# Editing a minibinder against a CopG-like protein

The target is a CopG-like ribbon-helix-helix domain-containing protein from Acidobacteriota.

Target sequence: MVLLGDYANNYTSGVAKTEFIAFRVAPELKRELQRIADDEQRALSQVCEMFLYEGVEGSKKDGPKFMQRLVAKQKARGKDA

Starting binder: SDEEGREWIFLYRAKGKTKALVLPGETANTIENGSDKEIQAAADAFAEEVTEKGEVTAEDMDVDVDELDIPNPNLKKFLKLFKKKLKKLQQ

This is the structural model for those sequences.
Amino acid sequence: MVLLGDYANNYTSGVAKTEFIAFRVAPELKRELQRIADDEQRALSQVCEMFLYEGVEGSKKDGPKFMQRLVAKQKARGKDA
Amino acid sequence: SDEEGREWIFLYRAKGKTKALVLPGETANTIENGSDKEIQAAADAFAEEVTEKGEVTAEDMDVDVDELDIPNPNLKKFLKLFKKKLKKLQQ
């Protein structure tokens, strides 16, 4: 059985010296992140990293239930509009 | 569409700190859909803009782009050109 090479090639084999992530966001979310950064007098990068860290910690603490809660919140916002 | 207006937030580490580079929707669209010449022009224009506004320094972008595992080849090309232009503008 041949494992898919694309699967193995898409595995991040390790940024050796410098880590990065890049993600696309709606302009509204970017604007809110920048507003929070301005209000708190913090760099945008710091706000992003802090929020990502809190998300990771929640996932580690609650396991799959954490993501299930986030999905449910998204449904509730879209459902009762 | 949501894709046309979507911005790229690029978080990376430089000199022990996490930095952010925000690419506006128009720039992100050019990176994804543009020719090499258009990507070059966008990198030059964005470097000029952030330099004029004092938003990004060449020191902030002191990162080896080739060591980042960037799967999008146009984004990698853009960042290399952008970094090169920043150094020229701010030397």

All structures and outcomes here are computed predictions, not laboratory measurements.

1. Predicted binding after R6D, Y12T and R13S is reduced. In the starting binder, R6 hydrogen-bonds to target R24, Y12 rests against target F20, and R13 pairs its backbone with target E19. The candidate has no reliable pose, and the loss can't be assigned to any one edit.

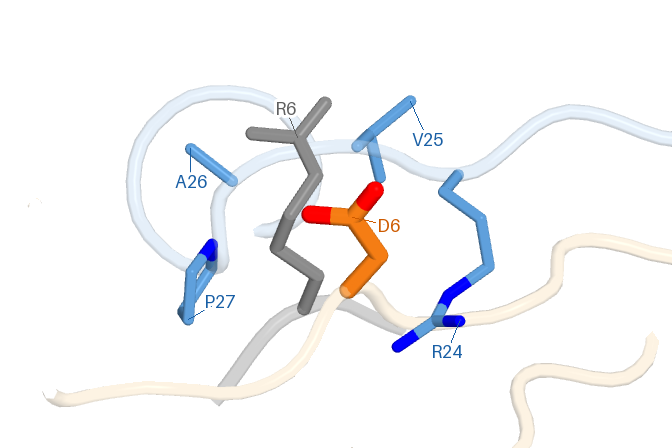
R6D overlaid on the earlier pose near target R24 and V25, with the old side chain gray, the new one orange and target residues blue. Throughout, dashed lines are the polar contacts of just the one model drawn; the text counts only contacts that most of the models share.

2. When I70Y is introduced, the modelled complex is weaker. I70 sits in a binder loop, against target F20. Tyrosine may be too bulky there, though the candidate's placement is too uncertain to tell.

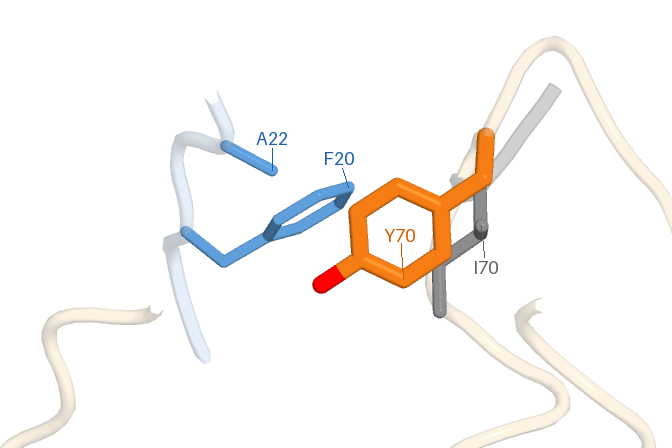
I70Y overlaid on the earlier pose, beside target F20 and A22.

3. F10Y with R13D makes predicted binding weaker. Both lie on the binder's first strand, where F10 touches target F20 and R13 pairs with target E19. Aspartate could repel that glutamate, but no dependable pose emerges and the edits can't be separated.

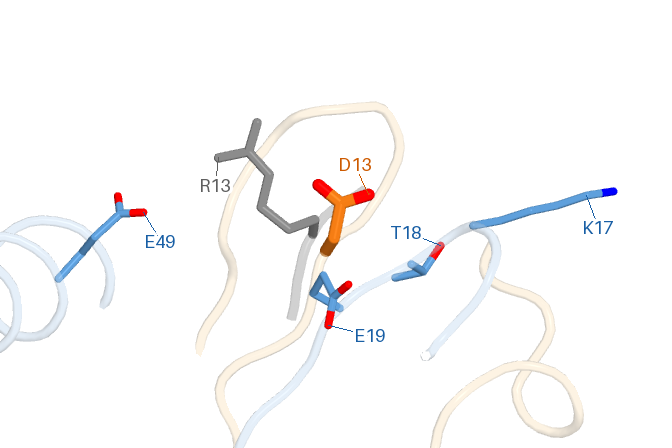
R13D overlaid on the earlier pose, near target E19 and E49.

4. Binding after G5F and I9F is predicted to fall. The binder's loop residue G5 only grazes target P27, while I9 pairs backbones with target F23 and nestles against it and V25. Either new ring might crowd the interface, but the model can't place this candidate with confidence.

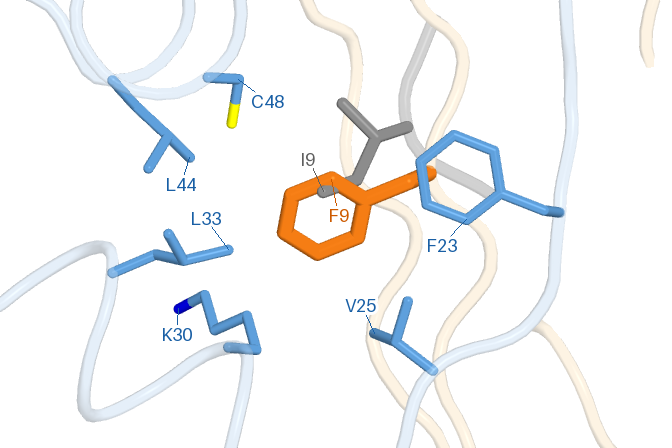
I9F among target F23, V25, L33 and C48.

5. With F10H, the computed complex is weaker. A polar ring replaces the nonpolar one that meets target F20. Histidine is plausibly a poorer partner for phenylalanine, although there is no trustworthy pose to check.

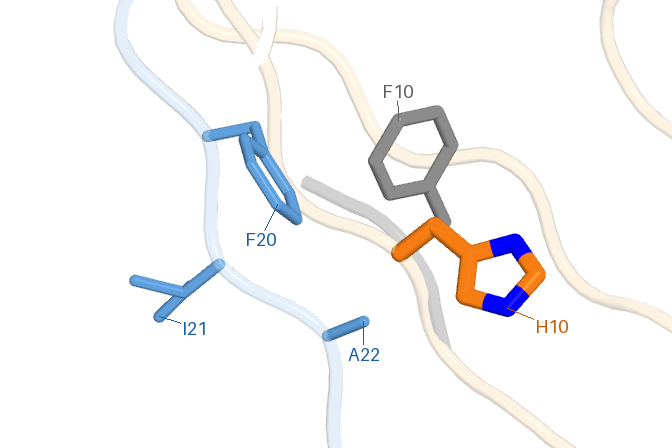
F10H overlaid on the earlier pose, beside target F20, I21 and A22.

6. L11S weakens predicted binding. On the binder's first strand, L11 pairs backbones with target I21 and tucks its side chain among target I21, F23, S45 and C48. The new pose is unresolved, but small, polar serine probably leaves this largely hydrophobic pocket underfilled.

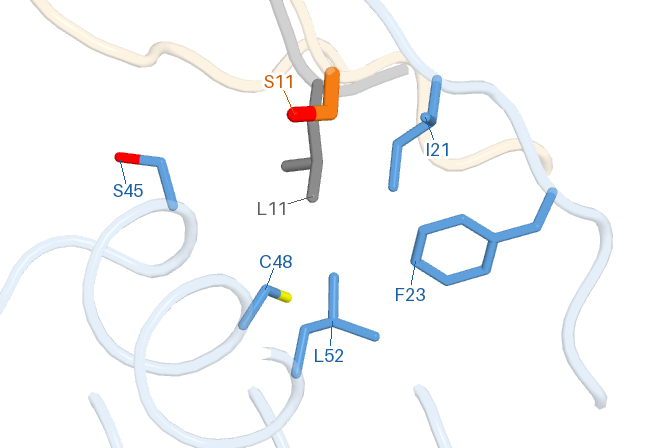
L11S overlaid on the earlier pose, among target I21, F23, S45 and C48.

7. Modelled binding after L11Q and E67A is reduced, again without a settled pose. The binder's loop residue E67 has no lasting target contact to lose. Glutamine is closer to leucine in size than serine is, yet still polar, so suspicion falls on the L11 pocket.

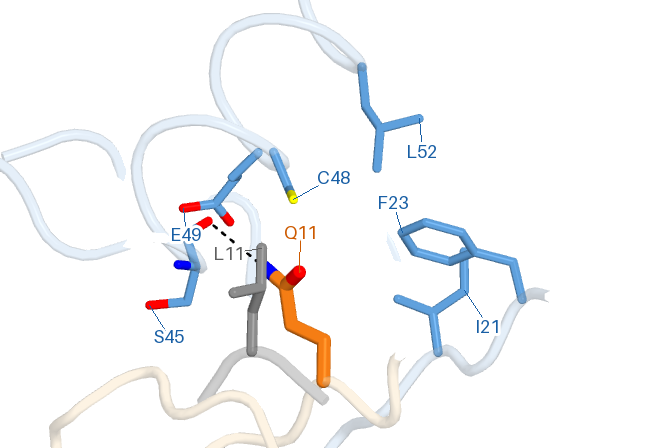
L11Q near target I21, F23, S45 and C48.

8. When R13H and I70L are introduced, the predicted complex is weaker. These edits alter the binder's strand opposite target E19 and its loop against target F20. Leucine keeps isoleucine's size but moves its branch. With the docking uncertain, contacts don't explain the loss.

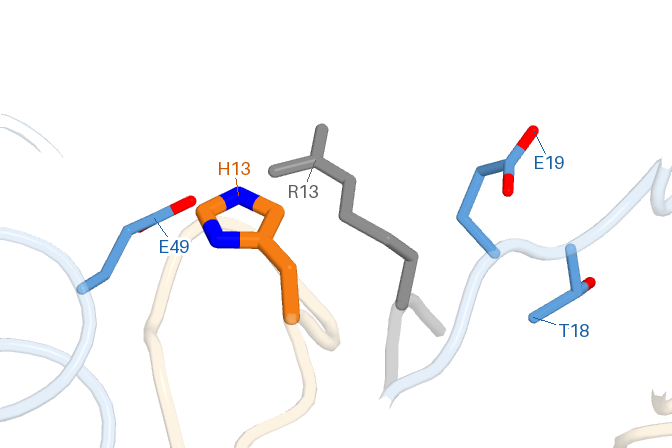
R13H overlaid on the earlier pose, near target T18, E19 and E49.

9. I9W makes computed binding weaker and leaves no convincing pose. Tryptophan likely overfills the space that isoleucine occupies against target F23 and V25. The starting binder remains the best design so far.

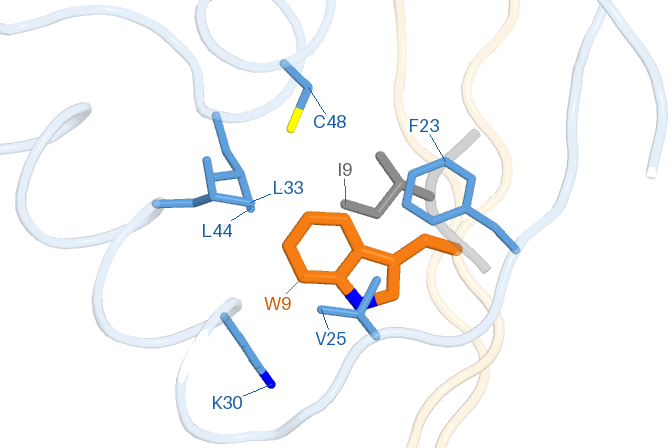
I9W among target F23, V25, L33 and C48.

10. Predicted binding after L68M is improved. This binder loop position touches target T18 and F20 both before and after, so the contacts don't account for the gain. Flexible, unbranched methionine may simply settle better on that surface. L68M joins the best design so far.

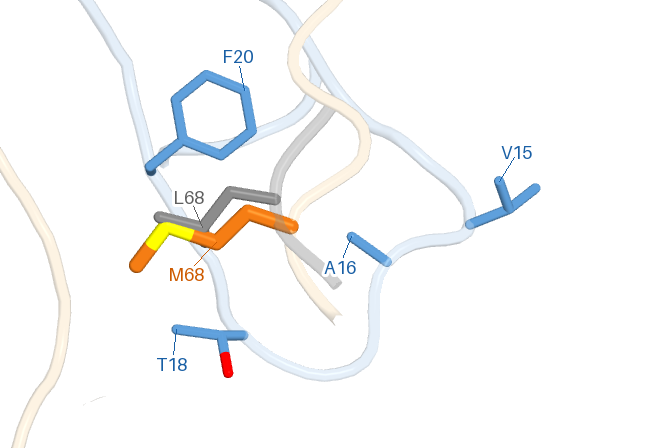
L68M beside target T18 and F20.

11. When R6M and W8M are introduced, the modelled complex is tighter. Binder M6 loses arginine's side-chain hydrogen bond to target R24, keeps the backbone one, and extends its packing to target A26. On the first strand, M8 still touches target A22 and R24 but no longer F23. Binder E7 gains a backbone hydrogen bond to target R24. Removing a positive charge beside that arginine may help, though neither edit is tested alone. Both carry forward.

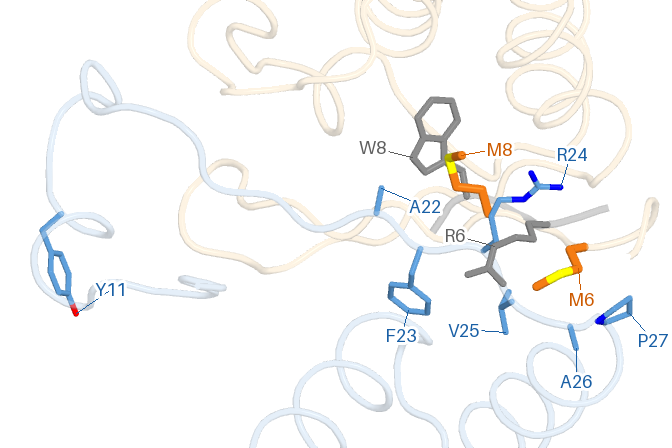
R6M and W8M along target A22 through P27.

12. E67A makes essentially no difference to predicted binding. Glutamate and alanine alike only brush target K17 and T18, suggesting that this side chain contributes little here, and that L11Q was the likelier problem in candidate 7. The binder keeps E67.

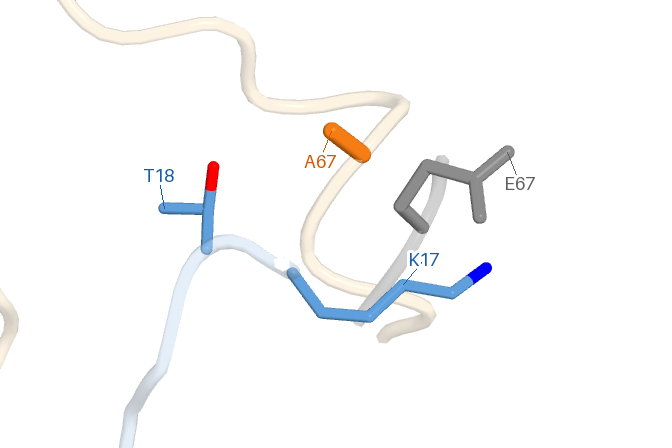
E67A near target K17 and T18.

13. Binding after F10A is predicted to improve. Alanine still touches target F20, and binder Y12 regains its contact with that ring. Binder I9 reaches target C48, and E67 pairs backbones with target T18, although E7 loses its bond to target R24. A small side chain may let the partners sit closer, room that the tyrosine and histidine tried earlier would not offer. F10A is kept.

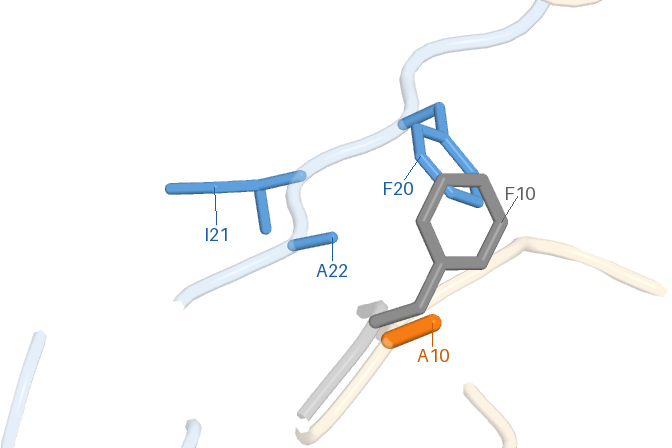
F10A beside target F20, I21 and A22.

14. With M6D, E67D and P71K, the computed complex is tighter. Binder D6 keeps the backbone bond to target R24 and the packing on R24 and V25, but lets go of A26. Its negative charge may suit the neighboring arginine. Binder D67 retains its pairing with target T18 and adds another backbone hydrogen bond to it. Position 71, in a binder loop, makes no consistent target contact before or after. All three edits carry forward, with the credit unresolved.

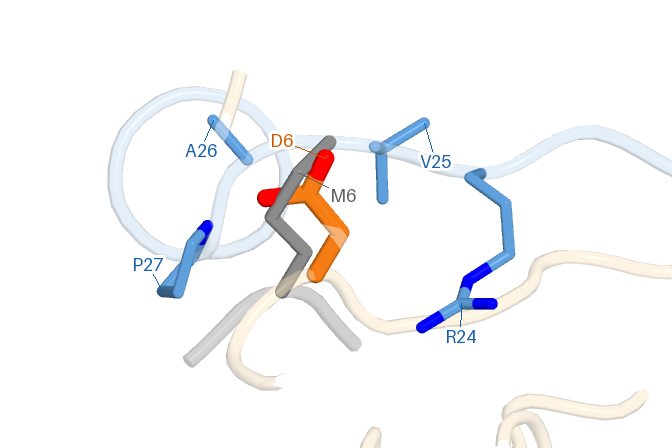
M6D beside target R24, V25 and A26.

15. I70F makes predicted binding much weaker. The new ring still meets target F20, but binder D66 and D67 lose backbone hydrogen bonds to target K17 and T18. That apparently outweighs a salt bridge from binder R13 to target E49, renewed contact of binder M68 with target T18, and the separation of binder K76 from like-charged target K17. Given the earlier tyrosine and leucine candidates, this loop may depend on isoleucine's shape.

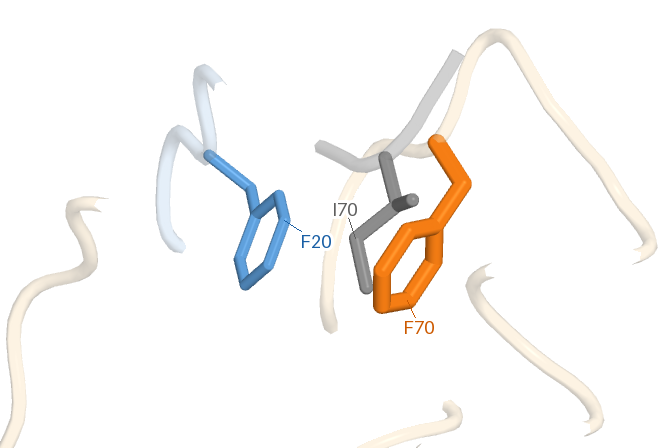
I70F against target F20.

16. Modelled binding after D6T, I9L and E32I is sharply reduced. Binder T6 keeps aspartate's contacts, but L9 no longer reaches target C48, and binder L11 slips off target F23. On the binder's first helix, I32 gives up the salt bridge to target R24 and hardly touches it. Binder R13 gains a salt bridge to target E49. Looser packing and the loss of acidic residues near target R24 could both contribute.

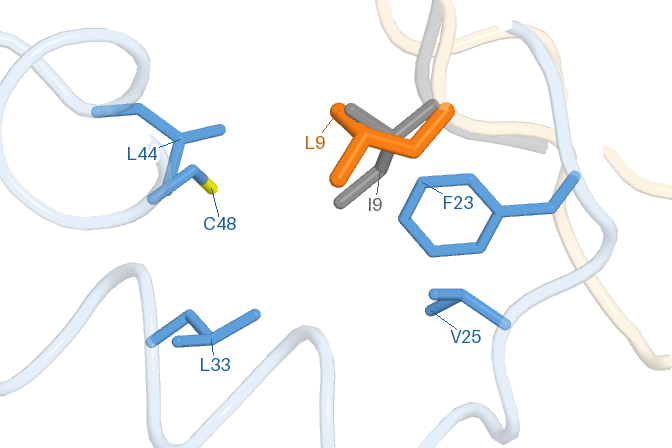
I9L among target F23, V25, L44 and C48.

17. When Y12M and R13M are introduced, the predicted complex is weaker. Binder M12 still touches target F20, and M13 packs and pairs with target E19, which R13 by now only skims. Binder E7 bonds to target R24 again, binder A14 and M68 touch target T18, and binder K76 moves away from target K17. But binder D66 and D67 lose backbone bonds to target K17 and T18, as with I70F, which may be the greater cost. Neither edit is kept.

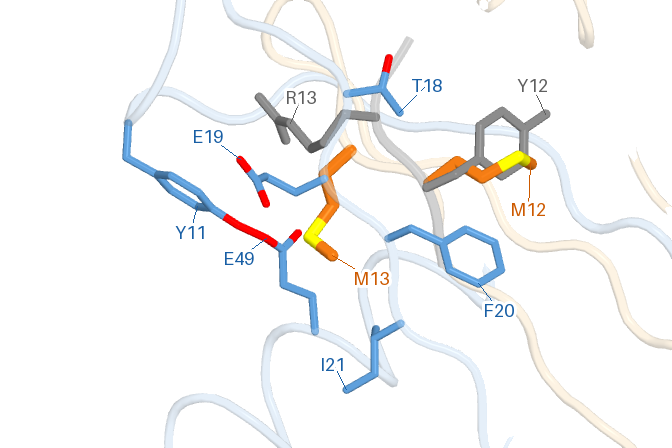
Y12M and R13M near target T18, E19 and F20, with the old binder overlaid on the new pose.

The best design overall is candidate 14, carrying R6D, W8M, F10A, E67D, L68M and P71K. Its interface is confidently modelled, and it is predicted to bind far better than the starting binder.

Final binder: SDEEGDEMIALYRAKGKTKALVLPGETANTIENGSDKEIQAAADAFAEEVTEKGEVTAEDMDVDVDDMDIKNPNLKKFLKLFKKKLKKLQQ

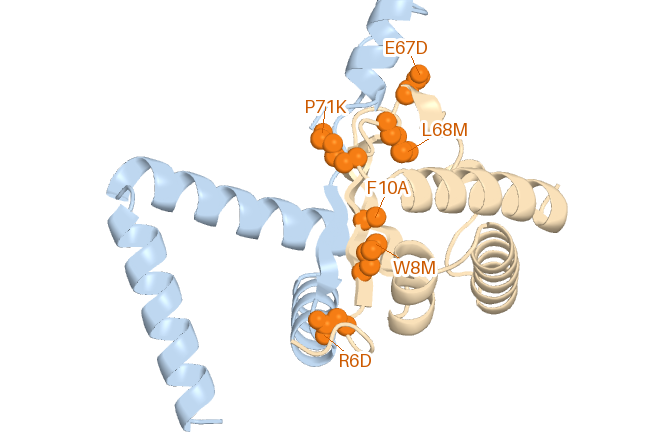
The final complex, with the target pale blue, the binder pale orange and side chains that differ from the start as orange spheres.

So what does this target want? The predictions favor a binder strand whose E7, I9 and L11 pair backbones with target V25, F23 and I21. Isoleucine at 9 and leucine at 11 fill the hydrophobic surface around target F23 and C48, and every candidate replacing either fares worse. Alongside, binder T18 hydrogen-bonds to target S45 and E49.

Around target F20, the models favor a small residue at binder position 10, methionine at 68 and isoleucine at 70, with Y12, L75 and L79 completing the packing. Near target R24, they favor a polar, acidic setting of binder D6, N29 and E32, with M8 packed alongside, though none of these is tested alone. They also favor keeping the backbone bonds from binder D66, D67 and D69 to target K17 and T18.

The predictions argue against aromatic rings at binder positions 9 and 70, polar residues at 11 and polar rings at 10. They also caution against trading the loop's backbone bonds for new contacts elsewhere.